A nanobody against a helical surface of a Bacillus sigma factor

A phenylalanine stood out on the helical face of the target, a Bacillus sigma factor. With a neighbouring leucine and isoleucine it formed a hydrophobic patch, bordered by aspartates, an asparagine and other polar residues, against which a 113-residue nanobody was modelled. All structures and effects on binding described here were computed, and none was measured.

Target sequence: MLSLVMKILKKTKIEDIVYNIQNNGGDKDAFIVQYQPFIRKSISSVCRRYITEQDDEYSIGLFAFNEAIEQYSYKKGKSFLAFADLLIKRDVIDYIRKESKHNLVFLKE

Starting nanobody sequence: DVQLQASGGGSVQAGGSLRLSCVASQNINDNQIFGWYRQVPGSQRERVALIFSSLTQYAGSVEGRFTISRDNAKNSIYLQMNNLKPEDSAVYYCRAFIGRFYWGQGTQVTVSS

Residues were numbered sequentially along each chain, without an antibody numbering scheme. In the starting complex, that phenylalanine, target Phe63, was contacted by binder Ile33 in CDR1 and Phe97 in CDR3. Binder Phe52 and Leu55 in CDR2 and Phe101 in CDR3 supplied further packing, while binder Arg95 formed a salt bridge with target Asp56. Each mutant was built on the best design so far and compared with it, and all mutations were in the binder.

Ser54→Arg, in CDR2, left the predicted ranking about the same. The serine had hydrogen-bonded to target Asp29 through both backbone and side chain. Arginine kept only the backbone bond and formed no salt bridge, despite its complementary charge, and framework Arg47 of the binder lost its backbone bond to target Gln54. The serine hydroxyl therefore seemed dispensable, but the mutation brought no advantage and was not retained.

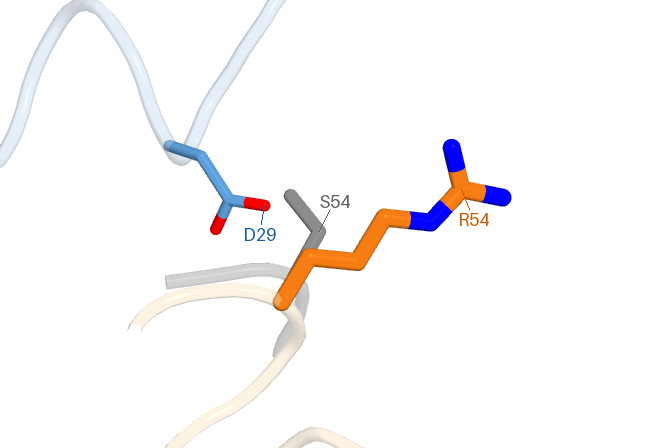
Ser54→Arg beside target Asp29, with the old side chain in gray, the new one in orange and target residues in blue. The close-ups each come from a single predicted structure, whose polar contacts are dashed; the text follows the consensus of the predictions, so the two can differ.

The CDR1 mutant Asn31→Thr ranked lower. The asparagine amide had made hydrogen bonds to target Lys28 and Asn66, whereas threonine only grazed target Phe63, Asn66 and Glu70. Its shorter, branched side chain probably could not place a polar group where the amide had reached, and asparagine was kept.

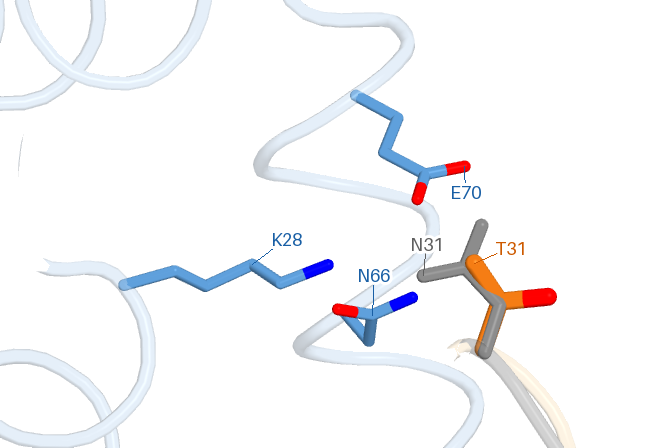
Asn31→Thr with target Lys28, Asn66 and Glu70.

Leu55→Asn + Phe101→Ser came out far behind in the prediction. Leu55 in CDR2 had rested against target Asp29, Ile32 and Val33, and Phe101 in CDR3 against target Asp56, Ser59, Ile60 and Tyr95. The mutant could not be placed reliably on the target. Exchanging both hydrophobic side chains for small polar ones presumably removed much buried surface, although the loss could not be apportioned between them.

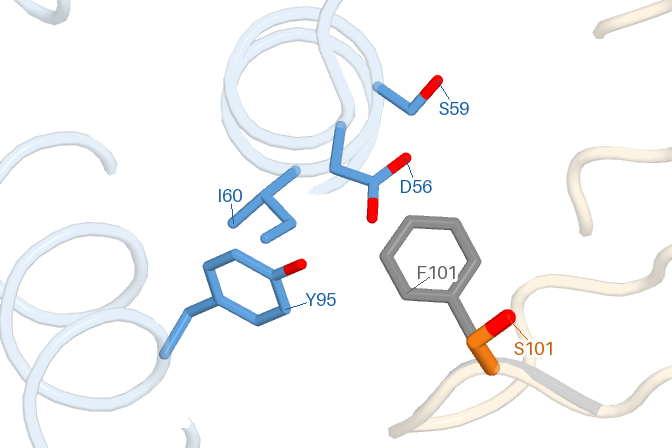
Phe101→Ser, overlaid on the earlier design's pose, with target Asp56, Ser59, Ile60 and Tyr95.

Phe101→Tyr was predicted to destabilize the complex. The ring still lay against target Asp56, Ile60 and Tyr95, and a hydrogen bond replaced the packing against target Ser59. A buried hydroxyl must give up its interactions with water, and the new bond may not have repaid that cost.

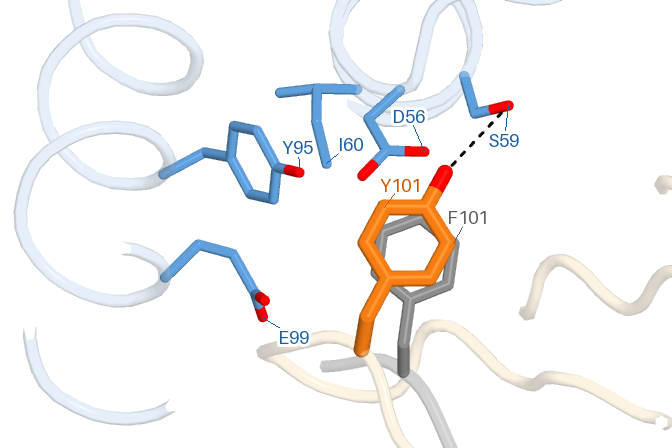
Phe101→Tyr among target Asp56, Ser59, Ile60, Tyr95 and Glu99.

With Phe101→Leu, predicted binding was weaker. Leucine stayed in contact with target Ile60 and Tyr95 but no longer covered Asp56 and Ser59. Elsewhere, binder Tyr37 gained a hydrogen bond to target Asp56, and binder Asn31 lost its bond to target Asn66. Hydrophobicity alone appeared insufficient at a position that seemed to need the broad, flat face of a ring.

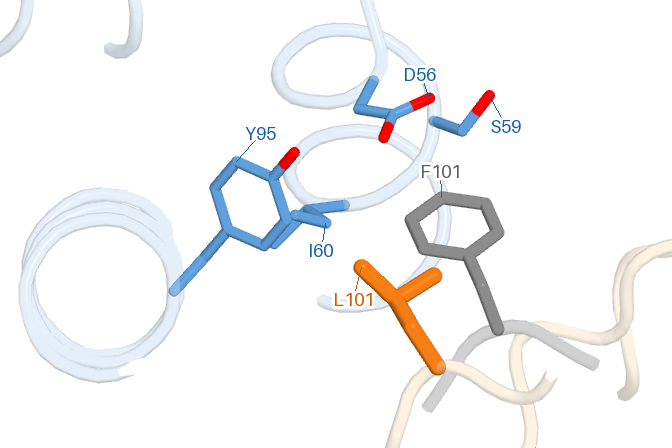
Phe101→Leu with target Asp56, Ser59, Ile60 and Tyr95.

Phe52→Tyr, in CDR2, ranked much lower. The phenylalanine had lain against target Leu62 and Asn66, but the tyrosine mutant gave no dependable model of the complex. Since the two residues differ only by a hydroxyl, the site may have lacked room for that group or a partner to satisfy it. The starting sequence remained the best design so far.

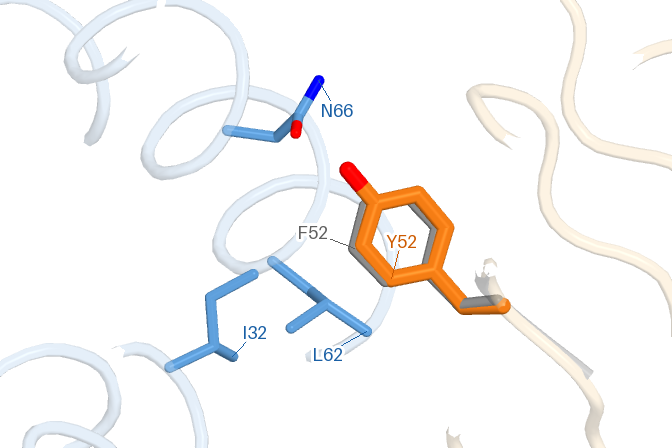
Phe52→Tyr near target Ile32, Leu62 and Asn66.

Ser54→Gly was predicted to stabilize the complex. Glycine preserved the backbone hydrogen bond to target Asp29 while giving up the side-chain bond, and binder Arg47 ceased to pack against target Gln54. These losses did not explain the gain. Glycine can adopt backbone angles that are strained for other residues, including serine and arginine, and may thus have eased the CDR2 turn. The mutation was carried forward.

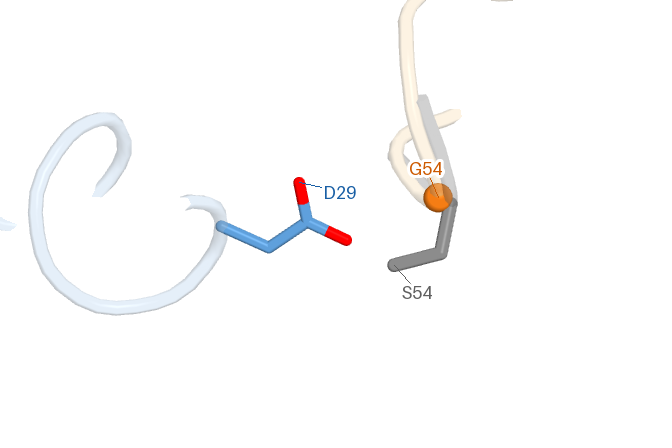
Ser54→Gly beside target Asp29.

For Phe52→Arg + Ser53→Phe, predicted binding was far weaker, and the position of the nanobody became uncertain. The pair put a charge where a ring had met target Leu62 and Asn66, and a bulky ring where serine had hydrogen-bonded to target Asp29. Either change could have disrupted the fit of CDR2, and this mutant did not separate them.

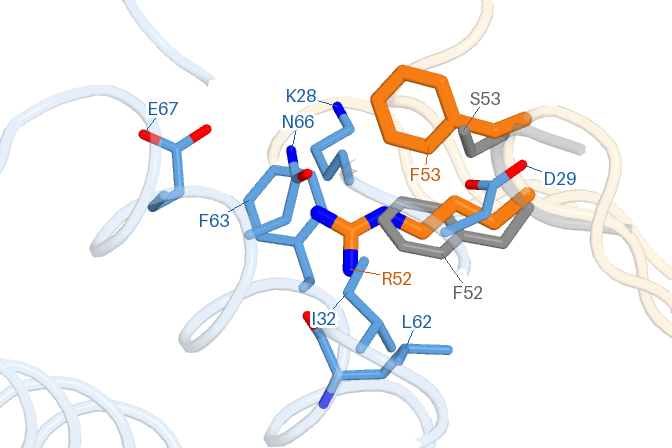
Phe52→Arg + Ser53→Phe, overlaid on the earlier design's pose, with target Lys28, Asp29, Ile32, Leu62, Phe63, Asn66 and Glu67.

Phe101→Asn was predicted to destabilize the complex severely. No trustworthy binding geometry emerged once the ring covering target Asp56, Ser59, Ile60 and Tyr95 was gone. Asparagine is both smaller and more polar than phenylalanine, and its failure, alongside the milder losses with tyrosine and leucine, suggested that size and nonpolar character both mattered here.

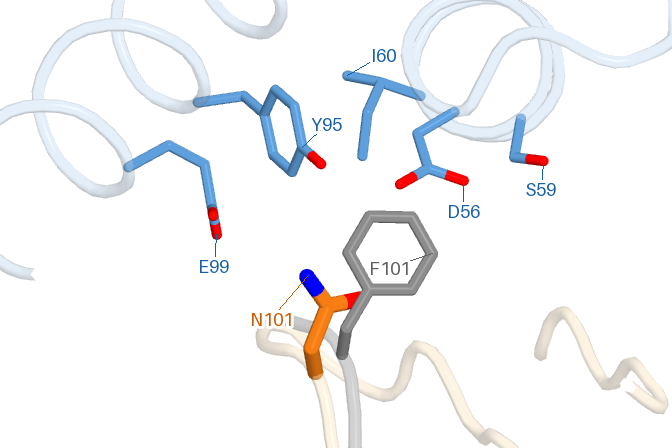
Phe101→Asn among target Asp56, Ser59, Ile60, Tyr95 and Glu99.

Ile33→Val + Ile98→Asp came out ahead in the prediction. In CDR1, Ile33 had contacted target Ser59, Leu62 and Phe63, of which valine kept only Ser59. In CDR3, Ile98 had made no consistent contact, and aspartate merely brushed target Phe63. Binder Leu50, however, now leaned on target Leu62, so the smaller valine may have allowed a slight repacking. Neither mutation could be credited individually, and both joined Gly54 in the best design so far.

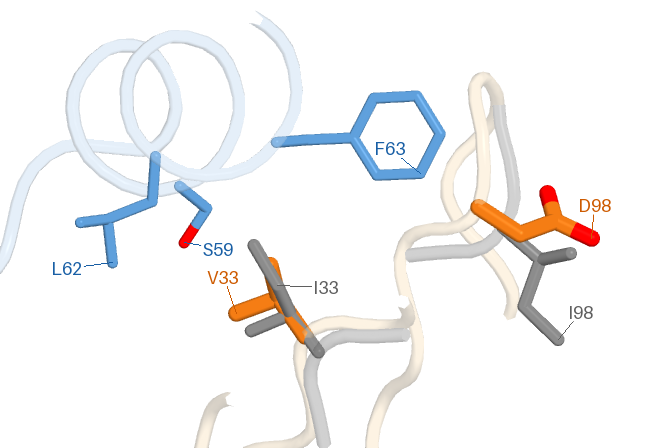
Ile33→Val + Ile98→Asp with target Ser59, Leu62 and Phe63.

The CDR2 mutant Phe52→Trp + Gln57→Tyr fell far behind in the prediction. In the parent design, Phe52 had sat against target Ile32, Leu62 and Asn66, while Gln57 had contacted target Glu53 and Tyr58 and hydrogen-bonded to the latter. With both side chains enlarged, the complex could not be modelled with confidence. Crowding at position 52 would agree with the result for tyrosine there, but the mutation at position 57 could also have been responsible.

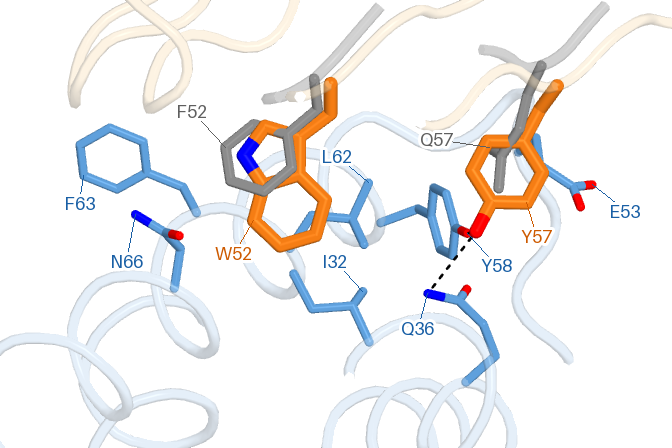
Phe52→Trp + Gln57→Tyr with target Ile32, Gln36, Glu53, Tyr58, Leu62, Phe63 and Asn66.

Phe52→Leu gave stronger predicted binding. Leucine kept the packing against target Leu62 and Asn66 and released Ile32. Around it, binder Val33 came into contact with target Phe63, Arg47 formed a salt bridge with target Glu53, and the Leu55 backbone gained a hydrogen bond to target Asp29. Binder Asn31 lost a bond it had acquired to target Glu70, and Leu55 lost contact with target Val33. A smaller side chain that was still hydrophobic may have let the loops settle more favorably, and Leu52 was adopted.

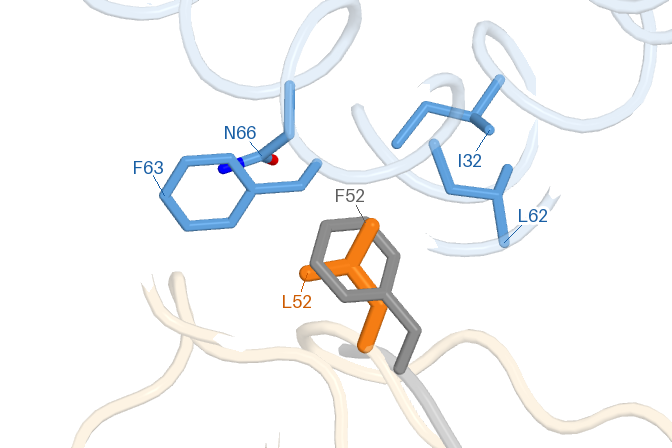
Phe52→Leu with target Ile32, Leu62, Phe63 and Asn66.

Tyr58→His, in CDR2, made no appreciable difference to the prediction. This binder tyrosine had only skimmed target Glu53, and histidine made no persistent contact at all. The position appeared to lie at the margin of the interface, and tyrosine stayed in place.

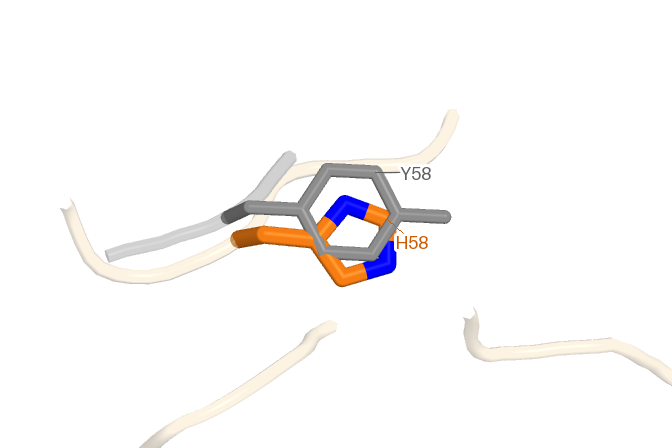
Tyr58→His in the binder, with no target residue close enough to be drawn.

With Leu52→Val, the design ranked far lower. Valine hardly reached target Leu62 and Asn66, against which leucine had been well seated. The Arg47 salt bridge to target Glu53 and the Leu55 backbone bond to target Asp29 disappeared, and the hydrogen bond from binder Asn31 to target Asn66 gave way to simple packing. New contacts from binder Val33 to target Ser59 and from Leu55 to target Val33 did not compensate. Position 52 thus seemed to have a narrow size range, with valine too short to fill the space.

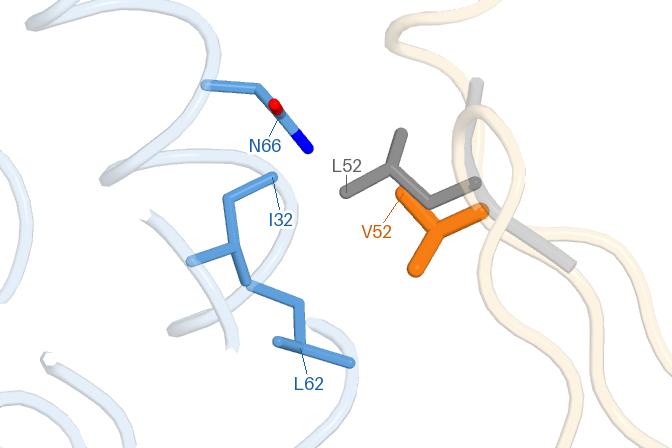
Leu52→Val near target Ile32, Leu62 and Asn66.

The reversion Val33→Ile ranked about level with the best design so far. Isoleucine contacted target Ser59, Leu62 and Phe63, where valine had packed against Phe63 alone, yet the wider contact brought no predicted benefit. With Leu52 present, either branched residue appeared adequate, and valine was retained.

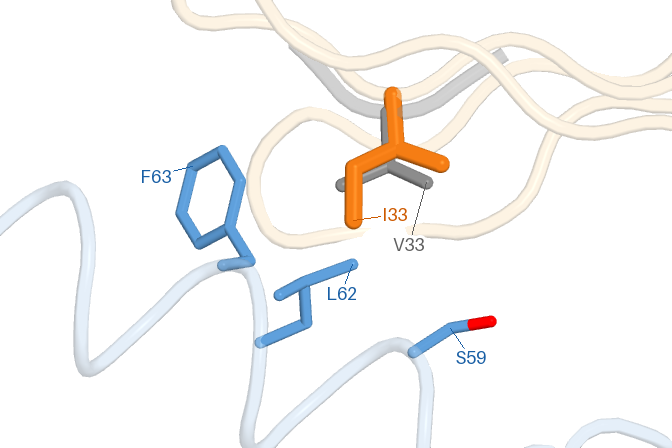
Val33→Ile with target Ser59, Leu62 and Phe63.

Ser53→Glu, in CDR2, made predicted binding much weaker. The serine's hydrogen bond to target Asp29 was replaced by packing and a salt bridge with target Lys28, but the new carboxylate also lay close to target Asp29 and Glu70. Binder Asn31 lost its bond to target Lys28, Leu55 its packing against target Asp29, and Arg47 its salt bridge to target Glu53, though it gained a bond to target Ser59. Repulsion from the acidic neighbours, together with these disturbances, probably outweighed the new ion pair.

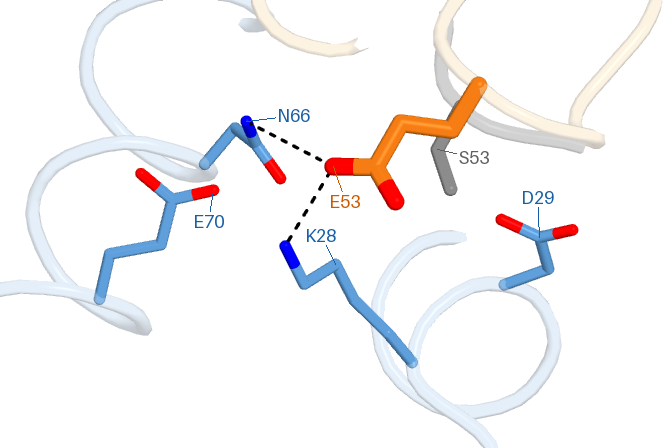
Ser53→Glu among target Lys28, Asp29, Asn66 and Glu70.

Gln57→Glu left predicted binding essentially unchanged. Glutamate kept both the packing and the hydrogen bond with target Tyr58 and added a bond to target Gln36, while binder Arg47 lost its salt bridge to target Glu53. The gain and loss may have cancelled, and glutamine was kept.

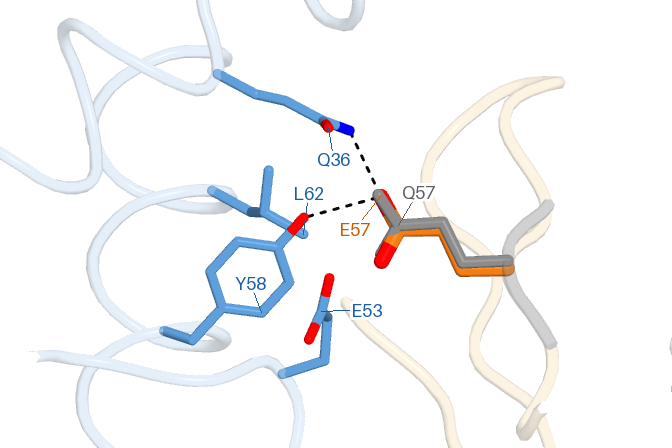
Gln57→Glu with target Gln36, Glu53, Tyr58 and Leu62.

The reversion Asp98→Ile came out neither ahead nor behind. Both residues made only glancing contact with target Phe63, although in the mutant binder Leu55 no longer packed against target Ile32. Since each half of Ile33→Val + Ile98→Asp could be reversed separately without clear effect once Leu52 was present, the source of that pair's earlier gain remained unresolved. Aspartate was retained.

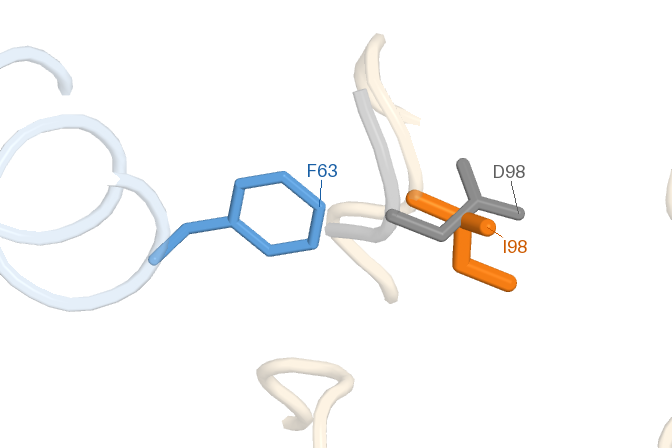
Asp98→Ile beside target Phe63.

The best design overall carried Ile33→Val + Phe52→Leu + Ser54→Gly + Ile98→Asp. It ranked far higher than the starting nanobody, and its interface was predicted with confidence.

Final nanobody sequence: DVQLQASGGGSVQAGGSLRLSCVASQNINDNQVFGWYRQVPGSQRERVALILSGLTQYAGSVEGRFTISRDNAKNSIYLQMNNLKPEDSAVYYCRAFDGRFYWGQGTQVTVSS

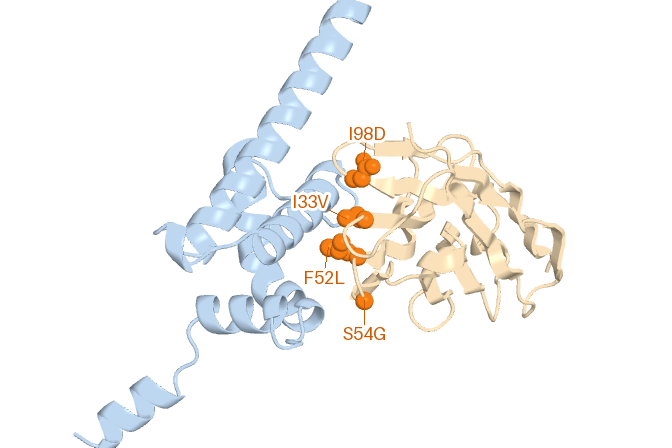
The whole final complex, with the target in pale blue, the binder in pale orange and the side chains that differ from the start as orange spheres.

Taken together, the predictions favored a closely fitted hydrophobic centre. Binder position 101 was best served by phenylalanine over target Asp56, Ser59, Ile60 and Tyr95, and position 52 by leucine against target Leu62 and Asn66. Valine or isoleucine at position 33 covered target Phe63. Binder Leu50, Leu55 and Phe97 completed the packing, and Arg47 and Arg95 paired with target Glu53 and Asp56, although none of these was mutated on its own.

At the polar rim, the predictions favored Asn31 for bonding to target Lys28 and Asn66, and a compact Ser53 and Gly54 beside target Asp29. Position 57 accepted glutamine or glutamate against target Tyr58, and binder positions 58 and 98 tolerated the substitutions tried. The changes to avoid were a smaller or more polar residue at 101, an added hydroxyl or a side chain as short as valine at 52, threonine at 31, and a negative charge at 53, where even a new salt bridge came with much weaker predicted binding.